# Side-chain changes in a minibinder against a ketosteroid isomerase homolog

A tryptophan on a β-strand marks the binding site on the ketosteroid isomerase homolog from Fontimonas thermophila, among hydrophobic and acidic side chains. All structures and binding effects described here were computed, and experiments might show otherwise.

Target sequence: MRVEQLPGAVKPLMDLKLAEHIRISGEPSESADADAVAAVVADFHQALQENYREGVLRLFDPSAVVFESGYAEMLDDYVATHLDADLLFAATVKREVLHSEVSVAGDLAYVLTQAASHGSFEGNRIDLRNTETMLLRRIDGQWKIVHIHWSGHDRTSANR

Starting 91-residue minibinder: MIDIEKELEKYKTPRDQKDYLYKVFKELAKQGKLTREETRKFYVGFIGPQGYPPIRADMSDEEVRKKVKEMIKFAKEMIKKIEKREKKEKQ

The predicted pose of the binder on its target:
Amino acid sequence: MRVEQLPGAVKPLMDLKLAEHIRISGEPSESADADAVAAVVADFHQALQENYREGVLRLFDPSAVVFESGYAEMLDDYVATHLDADLLFAATVKREVLHSEVSVAGDLAYVLTQAASHGSFEGNRIDLRNTETMLLRRIDGQWKIVHIHWSGHDRTSANR
Amino acid sequence: MIDIEKELEKYKTPRDQKDYLYKVFKELAKQGKLTREETRKFYVGFIGPQGYPPIRADMSDEEVRKKVKEMIKFAKEMIKKIEKREKKEKQ
């Protein structure tokens, strides 16, 4: 059994044990599905960095729900308020994936990601550790995001 | 138009007031009553994307209260701008 390690992982910052780099594969479709799912998550963040709203939106299923900081946002909530802030943040703050785990079971998948974000945003120094859970479903032959959960640890507040 | 000061009397803590103001903000944005710039300024200034929360969990009650006062002032200014825009549209 093998779990692919995404680019940019930094071992000293990993608090989660990712599955060993072992994948039991007798079926190319499972590896292809894992690659496709990982690509959707990567495309999400690339679209944010490129300020490409439609590139973000087309990755969602319309029923998607976003959780962050104890708030629940239906997709229309996310689009109406949160998305433009994510676009601005991604344009000005560098994100590095530290760890990622992809799991596919039939038409359901999840991606667990730890990331580091650093830079300057609205005149403030950013030193952030972020966890991200994405749930995806295969819908009409395409993997679509149906859920995201974000949590962040602002490391700058620890020095106060 | 929403009387946020009257509604804020229902909430005992600055953090509960923050949650109420965020709810109001989301509704105004969904109704298309805010410009994209106003939406970004509110969210970035008071809510914070992906771990940049201007009102952090480790802030003292006094620090939170000061930030929420800024948030209330911003919300009142936004509502005045919305009212002015809607009045102009009726003319």
């Amino acid at each position: 059994m093998r779990v692919e390690q995404l680019p940019g992982a930094v071992k000293p910052l990993m608090d989660l044990k990712l599955a060993e780099h072992i994948r039991i594969s007798g079926e190319p479709s499972e590896s292809a599905d894992a690659d496709a799912v990982a690509a959707v998550v990567a495309d999400f963040h690339q679209a944010l960095q490129e300020n490409y709203r439609e590139g973000v939106l087309r990755l969602f299923d319309p029923s998607a729900v976003v959780f962050e900081s104890g708030y629940a946002e239906m997709l229309d909530d996310y689009v109406a308020t949160h998305l433009d802030a994510d676009l601005l943040f991604a344009a000005t703050v560098k994100r590095e994936v530290l760890h990622s785990e992809v799991s596919v079971a039939g038409d359901l998948a999840y991606v667990l990601t730890q990331a580091a974000s650093h830079g300057s945003f609205e005149g403030n120094r950013i030193d952030l550790r972020n966890t991200e859970t994405m749930l995806l479903r295969r819908i009409d032959g395409q993997w679509k995001i149906v859920h995201i959960h974000w949590s962040g640890h602002d490391r700058t507040s620890a020095n106060r | 138009m929403i009387d946020i000061e009257k509604e804020l009397e229902k909430y005992k803590t600055p953090r509960d007031q923050k949650d109420y103001l965020y709810k109001v903000f989301k509704e105004l944005a969904k109704q298309g009553k805010l410009t994209r710039e106003e939406t970004r300024k509110f969210y970035v200034g008071f809510i914070g994307p992906q771990g940049y929360p201007p009102i952090r969990a480790d802030m003292s009650d006094e620090e939170v209260r000061k930030k929420v006062k800024e948030m209330i002032k911003f919300a009142k200014e936004m509502i005045k701008k919305i009212e002015k825009r809607e009045k102009k549209e009726k003319q």

Each step mutated the best design so far and was compared with it. Target residues are identified as such; all others belong to the binder.

## Helix 2 and the binding loop

Step 1 combined K18F and D19F, replacing two helix 2 residues hydrogen-bonded to target Y71, with R56K, at a loop position grazing target D154 and R160. Here predicted binding held about steady, and the mutations were dropped. Both phenylalanines lay against target Y71, so aromatic packing may have offset the lost bonds.

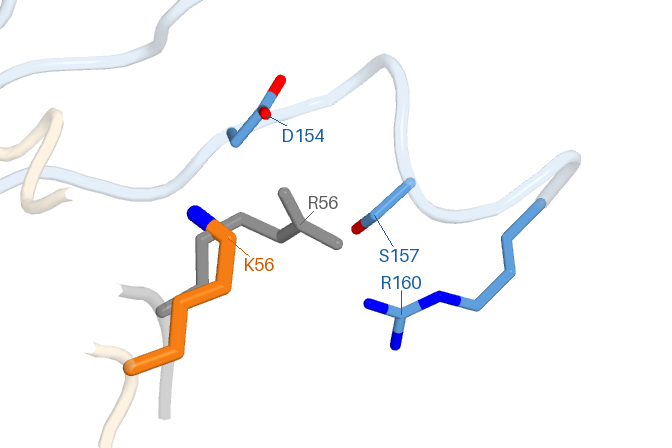
R56K near target D154, S157 and R160, with the old side chain gray, the new one orange and target residues blue. Dashes in these pictures mark polar contacts in a single prediction; the description keeps to bonds found in a majority of the models.

Step 2, Y52W, replaced a loop tyrosine that touched target F121 and I126 and hydrogen-bonded to target N124. The model reported improved binding, and the mutation was kept. Tryptophan lost the bond but also reached target L128, suggesting a benefit from wider hydrophobic coverage.

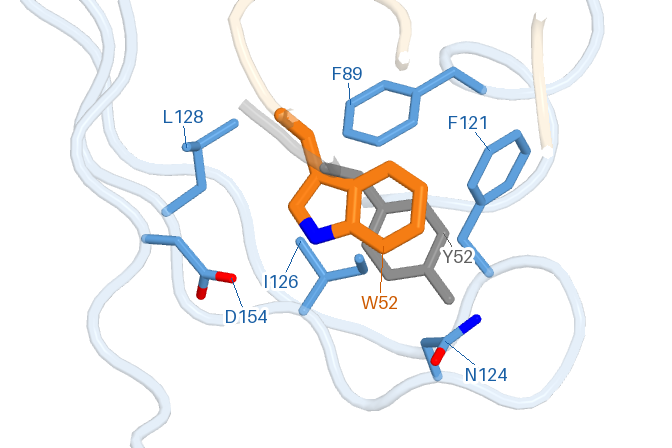
Y52W among target F121, N124, I126 and L128.

## Helix 3 and the facing target helix

Step 3, R36Y, removed an arginine that lay against like-charged target R53 and formed a salt bridge with target D84. So edited, the binder was predicted to bind far less strongly. It could not be placed reliably, leaving loss of the salt bridge only a possible cause.

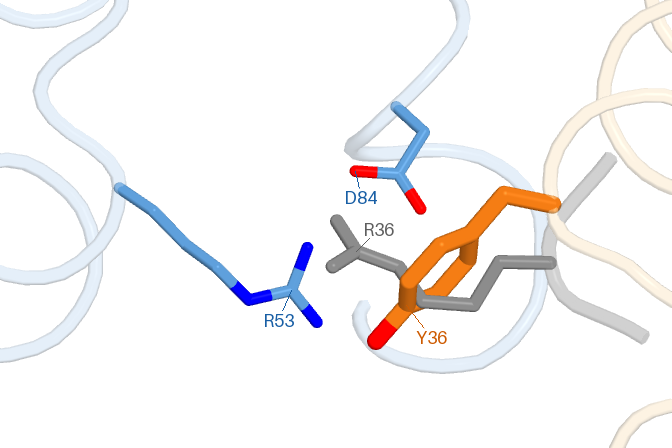
R36Y beside target R53 and D84.

Step 4, R40A, shortened a side chain resting on target L88. Judged against the best design so far, it greatly improved predicted binding and was carried forward. Alanine fitted against target D84 and L88, V44 reached target L88, and Q50 gained a hydrogen bond to target W150. The small residue probably let the helices sit more snugly, although R36 lost its salt bridge.

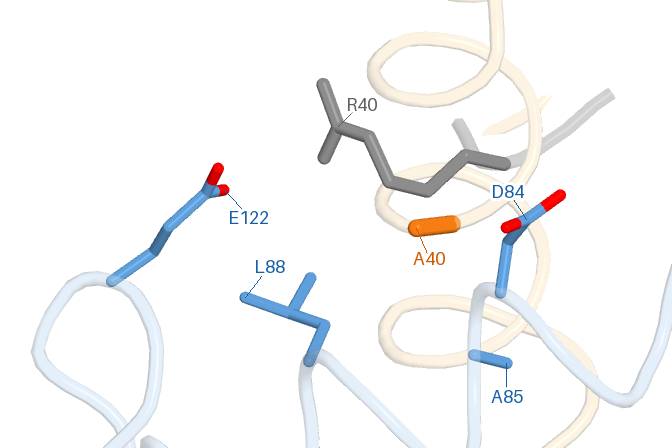
R40A facing target D84, A85 and L88.

Step 5, A40L, enlarged that alanine beside target D84 and L88. The model indicated a much weaker interface. Leucine added target A85, but the contacts just gained by V44 and Q50 disappeared, consistent with a position too tight for either leucine or arginine.

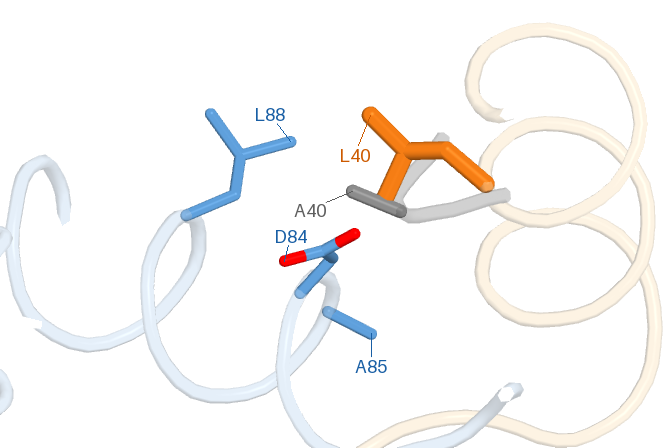
A40L facing target D84, A85 and L88.

## The loops and the edge of helix 3

Step 6, Q50M, replaced a loop glutamine that touched target F89 and hydrogen-bonded to target D86 and W150. According to the model, it likely diminished binding sharply. Methionine retained the packing and backbone bonds but lost both side-chain bonds, apparently without compensation in this background.

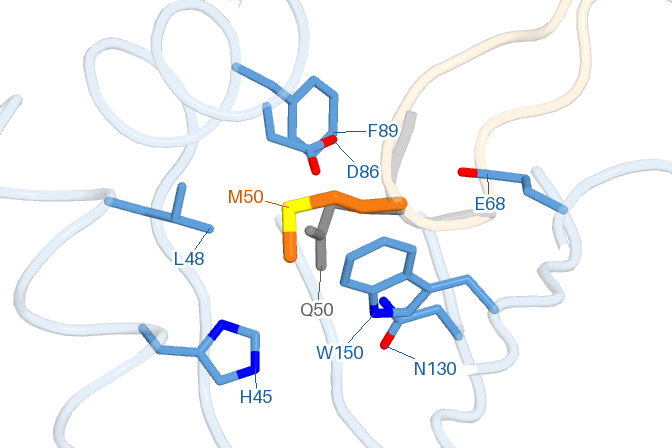
Q50M among target D86, F89 and W150.

Step 7, L34F, changed a loop residue with no lasting target contact. Here predicted binding fell steeply. Phenylalanine made no stable contact either, and although P53 left target D154, the contacts did not explain so large a loss.

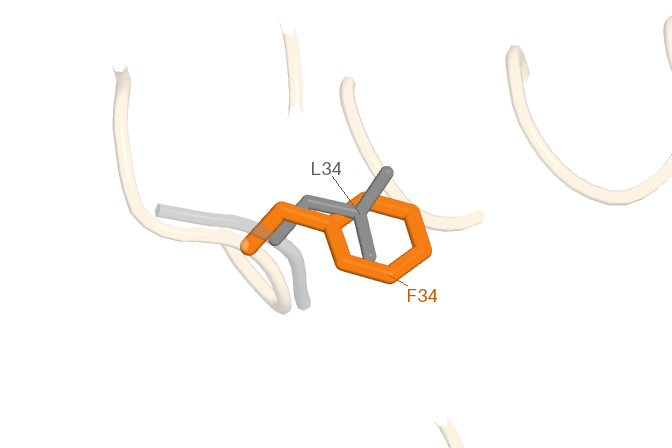
L34F, with no target residue near enough to draw.

Step 8, K41Y, altered a helix 3 lysine that only brushed target L88, F121 and E122. The model returned severely impaired binding. Tyrosine settled against target E122 and the binder shifted, with F25, V44 and P49 losing contacts along the facing target helix. The added contact may have come at the expense of the overall fit.

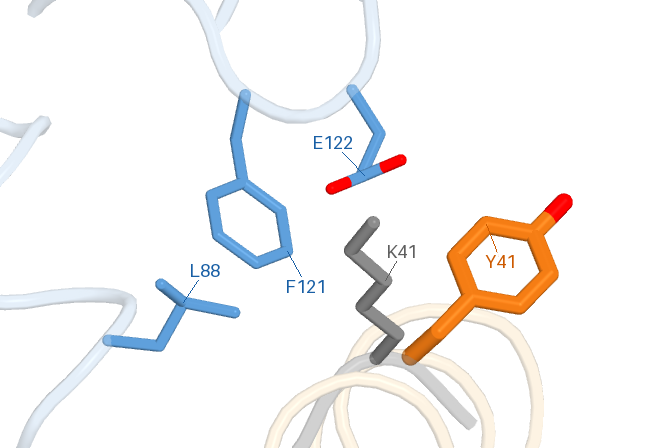
K41Y near target L88, F121 and E122.

Step 9 combined R36Y, K41I and P53Y. The arginine had touched target R53 and D84, the lysine had skimmed the surface, and the proline had rested on target D154. With these mutations, the binder was expected to bind far less strongly. No dependable placement emerged, as with R36Y alone, which may have been enough to cause the loss.

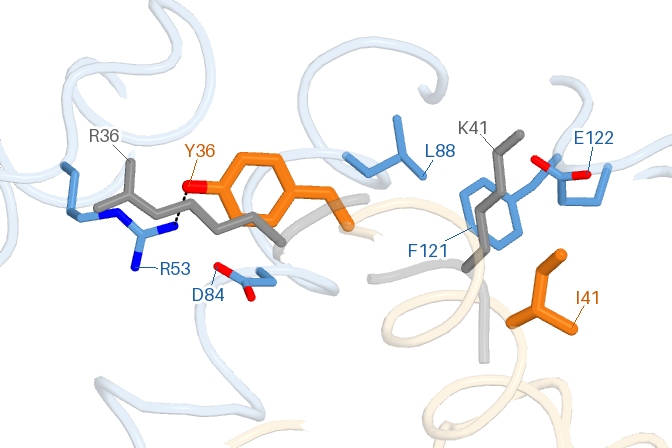
R36Y and K41I near target R53, D84, L88, F121 and E122.

Step 10 combined Q50M, removing the hydrogen bonds to target D86 and W150; W52Y, replacing a ring against target F89, I126, L128 and D154; and A75L, in helix 4 without steady target contact. Against the best design so far, the set improved predicted binding, and all three were kept. M50 now reached target L48, Y52 retained target F89 and I126, and P49 gained target D86. Q50M alone had been harmful and tryptophan had outperformed tyrosine, so the gain seemed to depend on context. L75 might have adjusted the binder's own packing, but no single mutation could be credited.

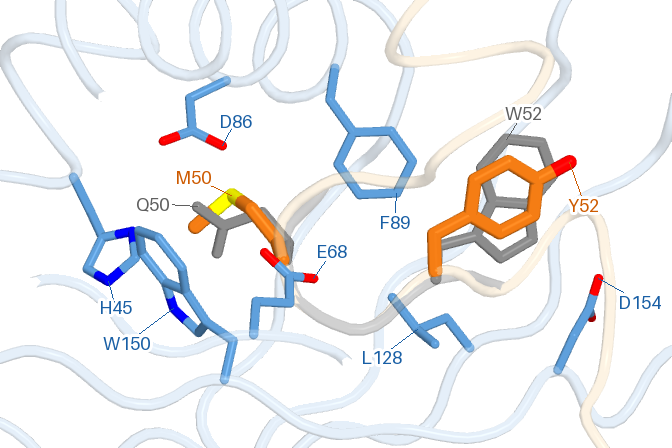
Q50M and W52Y among target D86, F89, L128, W150 and D154.

## The helical face and its periphery

Step 11 made Y22F, beside target Y71; A29S, in light contact with target A80 and T81; and Y43F, at a helix 3 tyrosine hydrogen-bonded to target E73 and H82. The modelled interface weakened greatly. Both rings kept their packing, but position 43 lost its hydrogen bonds, and A40 and V44 left target L88. The missing hydroxyl at 43 was a plausible cause, though not isolated.

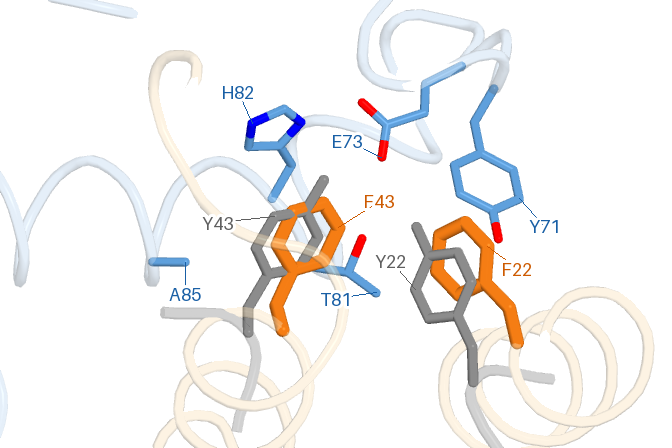
Y43F and Y22F near target Y71, E73, T81, H82 and A85.

Step 12, E63Q, neutralized a helix 4 glutamate lacking stable target contact. By the model's account, it likely had little effect on binding, and it was not retained. Glutamine only grazed target R160, probably too lightly to matter.

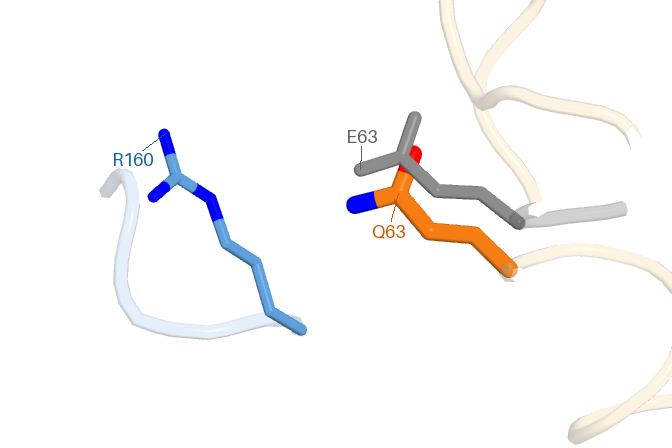
E63Q near target R160.

Step 13, Y43T, removed the ring lying across target T81, H82 and A85, along with its hydrogen bonds. Here computed binding dropped sharply. Threonine bonded to the backbone of target T81, and Y22 took over the bonds to target E73 and H82, yet A40 and V44 again left target L88. Tyrosine's reach and hydroxyl together seemed to seat helix 3.

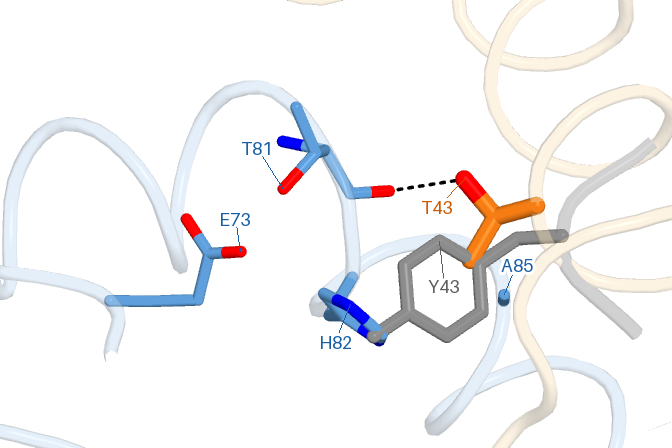
Y43T beside target E73, T81, H82 and A85.

Step 14 combined K41R, at the lightly engaged lysine; Y43L, at the same tyrosine; and V44I, at a valine against target A85, L88 and F121. The model reported greatly impaired binding. Arginine paired with target E122 and isoleucine kept valine's partners, but leucine could not hydrogen-bond to target E73 or H82. This again suggested a need for Y43, without excluding the other mutations.

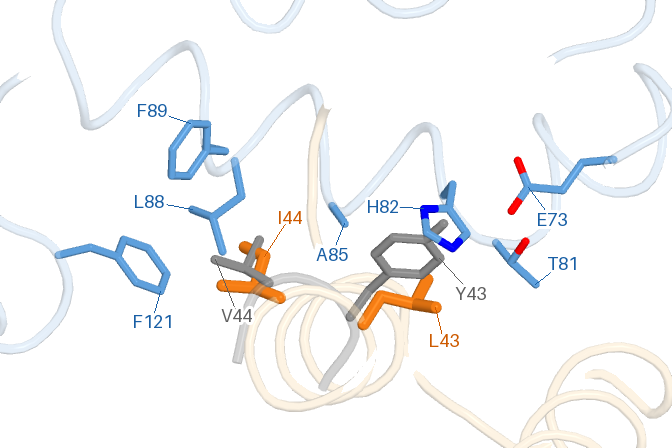
Y43L and V44I near target E73, H82, A85, L88 and F121.

Step 15, F25L, exchanged a helix 2 ring resting on target T81. The edited binder was predicted to bind about as strongly, and F25 was retained. Leucine kept the contact, suggesting that it did not require an aromatic ring.

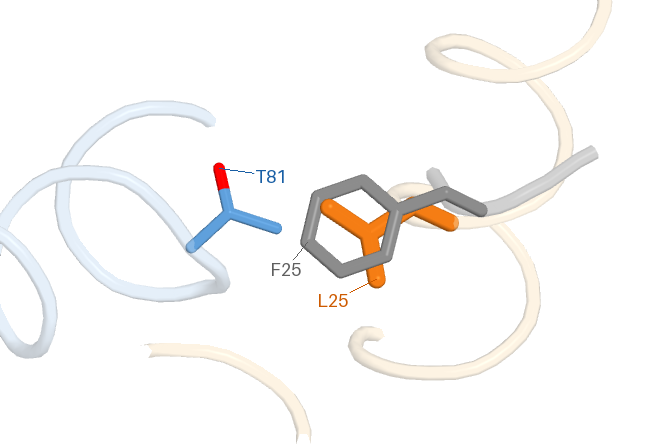
F25L beside target T81.

## The binding loop and the acidic patches

Step 16 combined V24I, without steady target contact; M50Y, replacing methionine against target L48, D86, F89 and W150; and Y52E, replacing tyrosine against target F89 and I126. Relative to the best design so far, predicted binding diminished. In a shifted pose, Y50 hydrogen-bonded to target D86 but lost target L48 and W150 and the backbone bonds to target E68 and N130. E52 left the hydrophobic patch. Bulk at 50, charge at 52 or both may have displaced the loop.

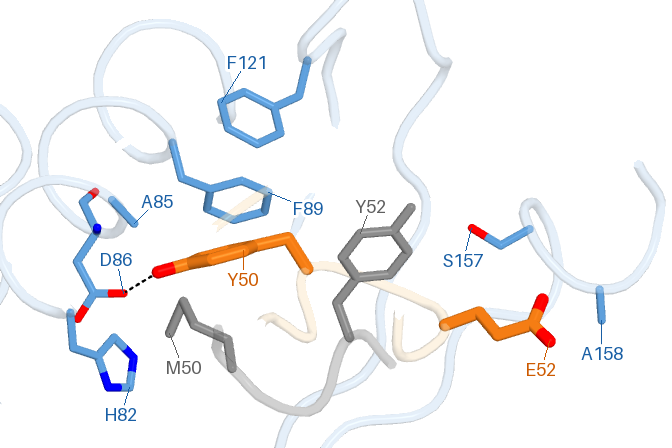
M50Y and Y52E near target A85, D86, F89 and F121, with the old binder overlaid on the new pose.

Step 17 made K41R, at the lysine grazing target E122, with M50R and Y52K at the same hydrophobic loop contacts. The model indicated a much weaker interface. The new residues formed salt bridges with target E122, D86 and D154, respectively, but the binder shifted and positions 50 and 52 lost their hydrophobic partners. Charge pairing apparently could not replace that packing.

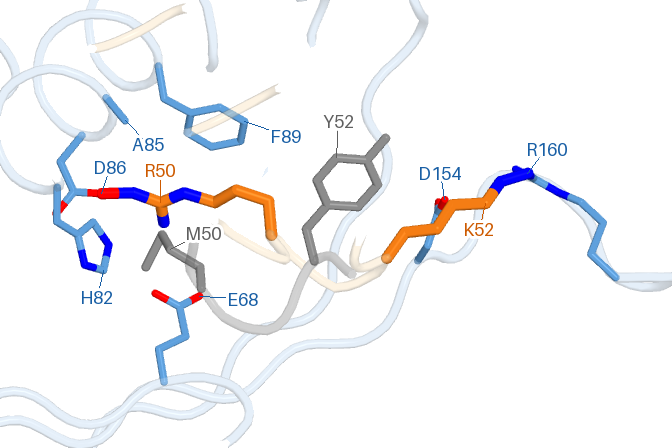
M50R and Y52K near target D86, F89, D154 and R160, with the old binder overlaid on the new pose.

Step 18 combined F25K, at the contact with target T81; K30E, reversing a charge paired with target D77; and R56H, beside target R160. According to the model, the set likely diminished binding greatly. No trustworthy pose was obtained, so repulsion between E30 and target D77 remained a conjecture.

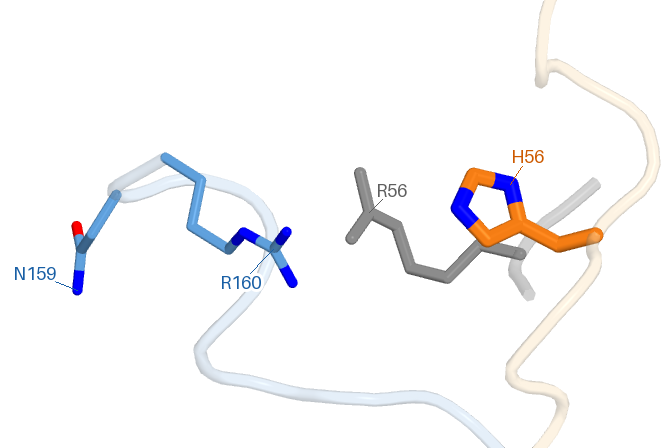
R56H near target N159 and R160.

## The interface as a whole

The best design came from step 10, with far better predicted binding than the start. It carried R40A, Q50M and A75L, position 52 having returned to tyrosine.

Final sequence: MIDIEKELEKYKTPRDQKDYLYKVFKELAKQGKLTREETAKFYVGFIGPMGYPPIRADMSDEEVRKKVKEMIKFLKEMIKKIEKREKKEKQ

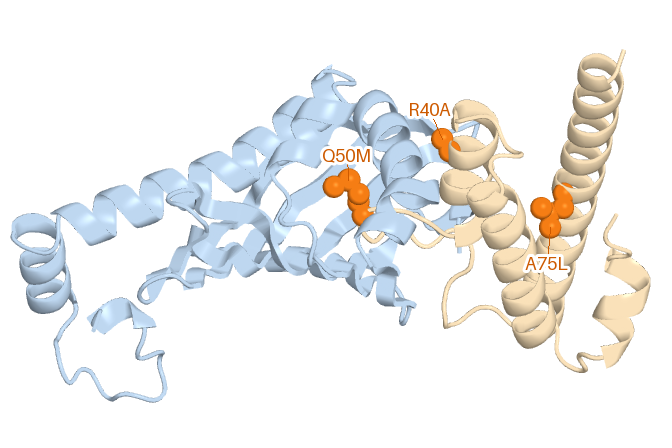
The final complex, with the target pale blue, the binder pale orange and side chains differing from the start as orange spheres.

The predictions favored a close-fitting helix 3, with alanine at 40 against target D84 and L88, tyrosine at 43 bonding to target E73 and H82, and arginine retained at 36. In the loop, they favored an aromatic residue at 52 and a flexible, uncharged residue at 50 beside target W150, its backbone bonded to target E68 and N130. Methionine there was favored only alongside Y52 and L75. Helix 2 accepted phenylalanine or leucine at 25, and the best design kept K30 opposite target D77. The predictions disfavored large residues at 40, aromatic substitutions at 34, 36 or 41, replacement of Y43, and combinations that traded the loop's hydrophobic packing for charge.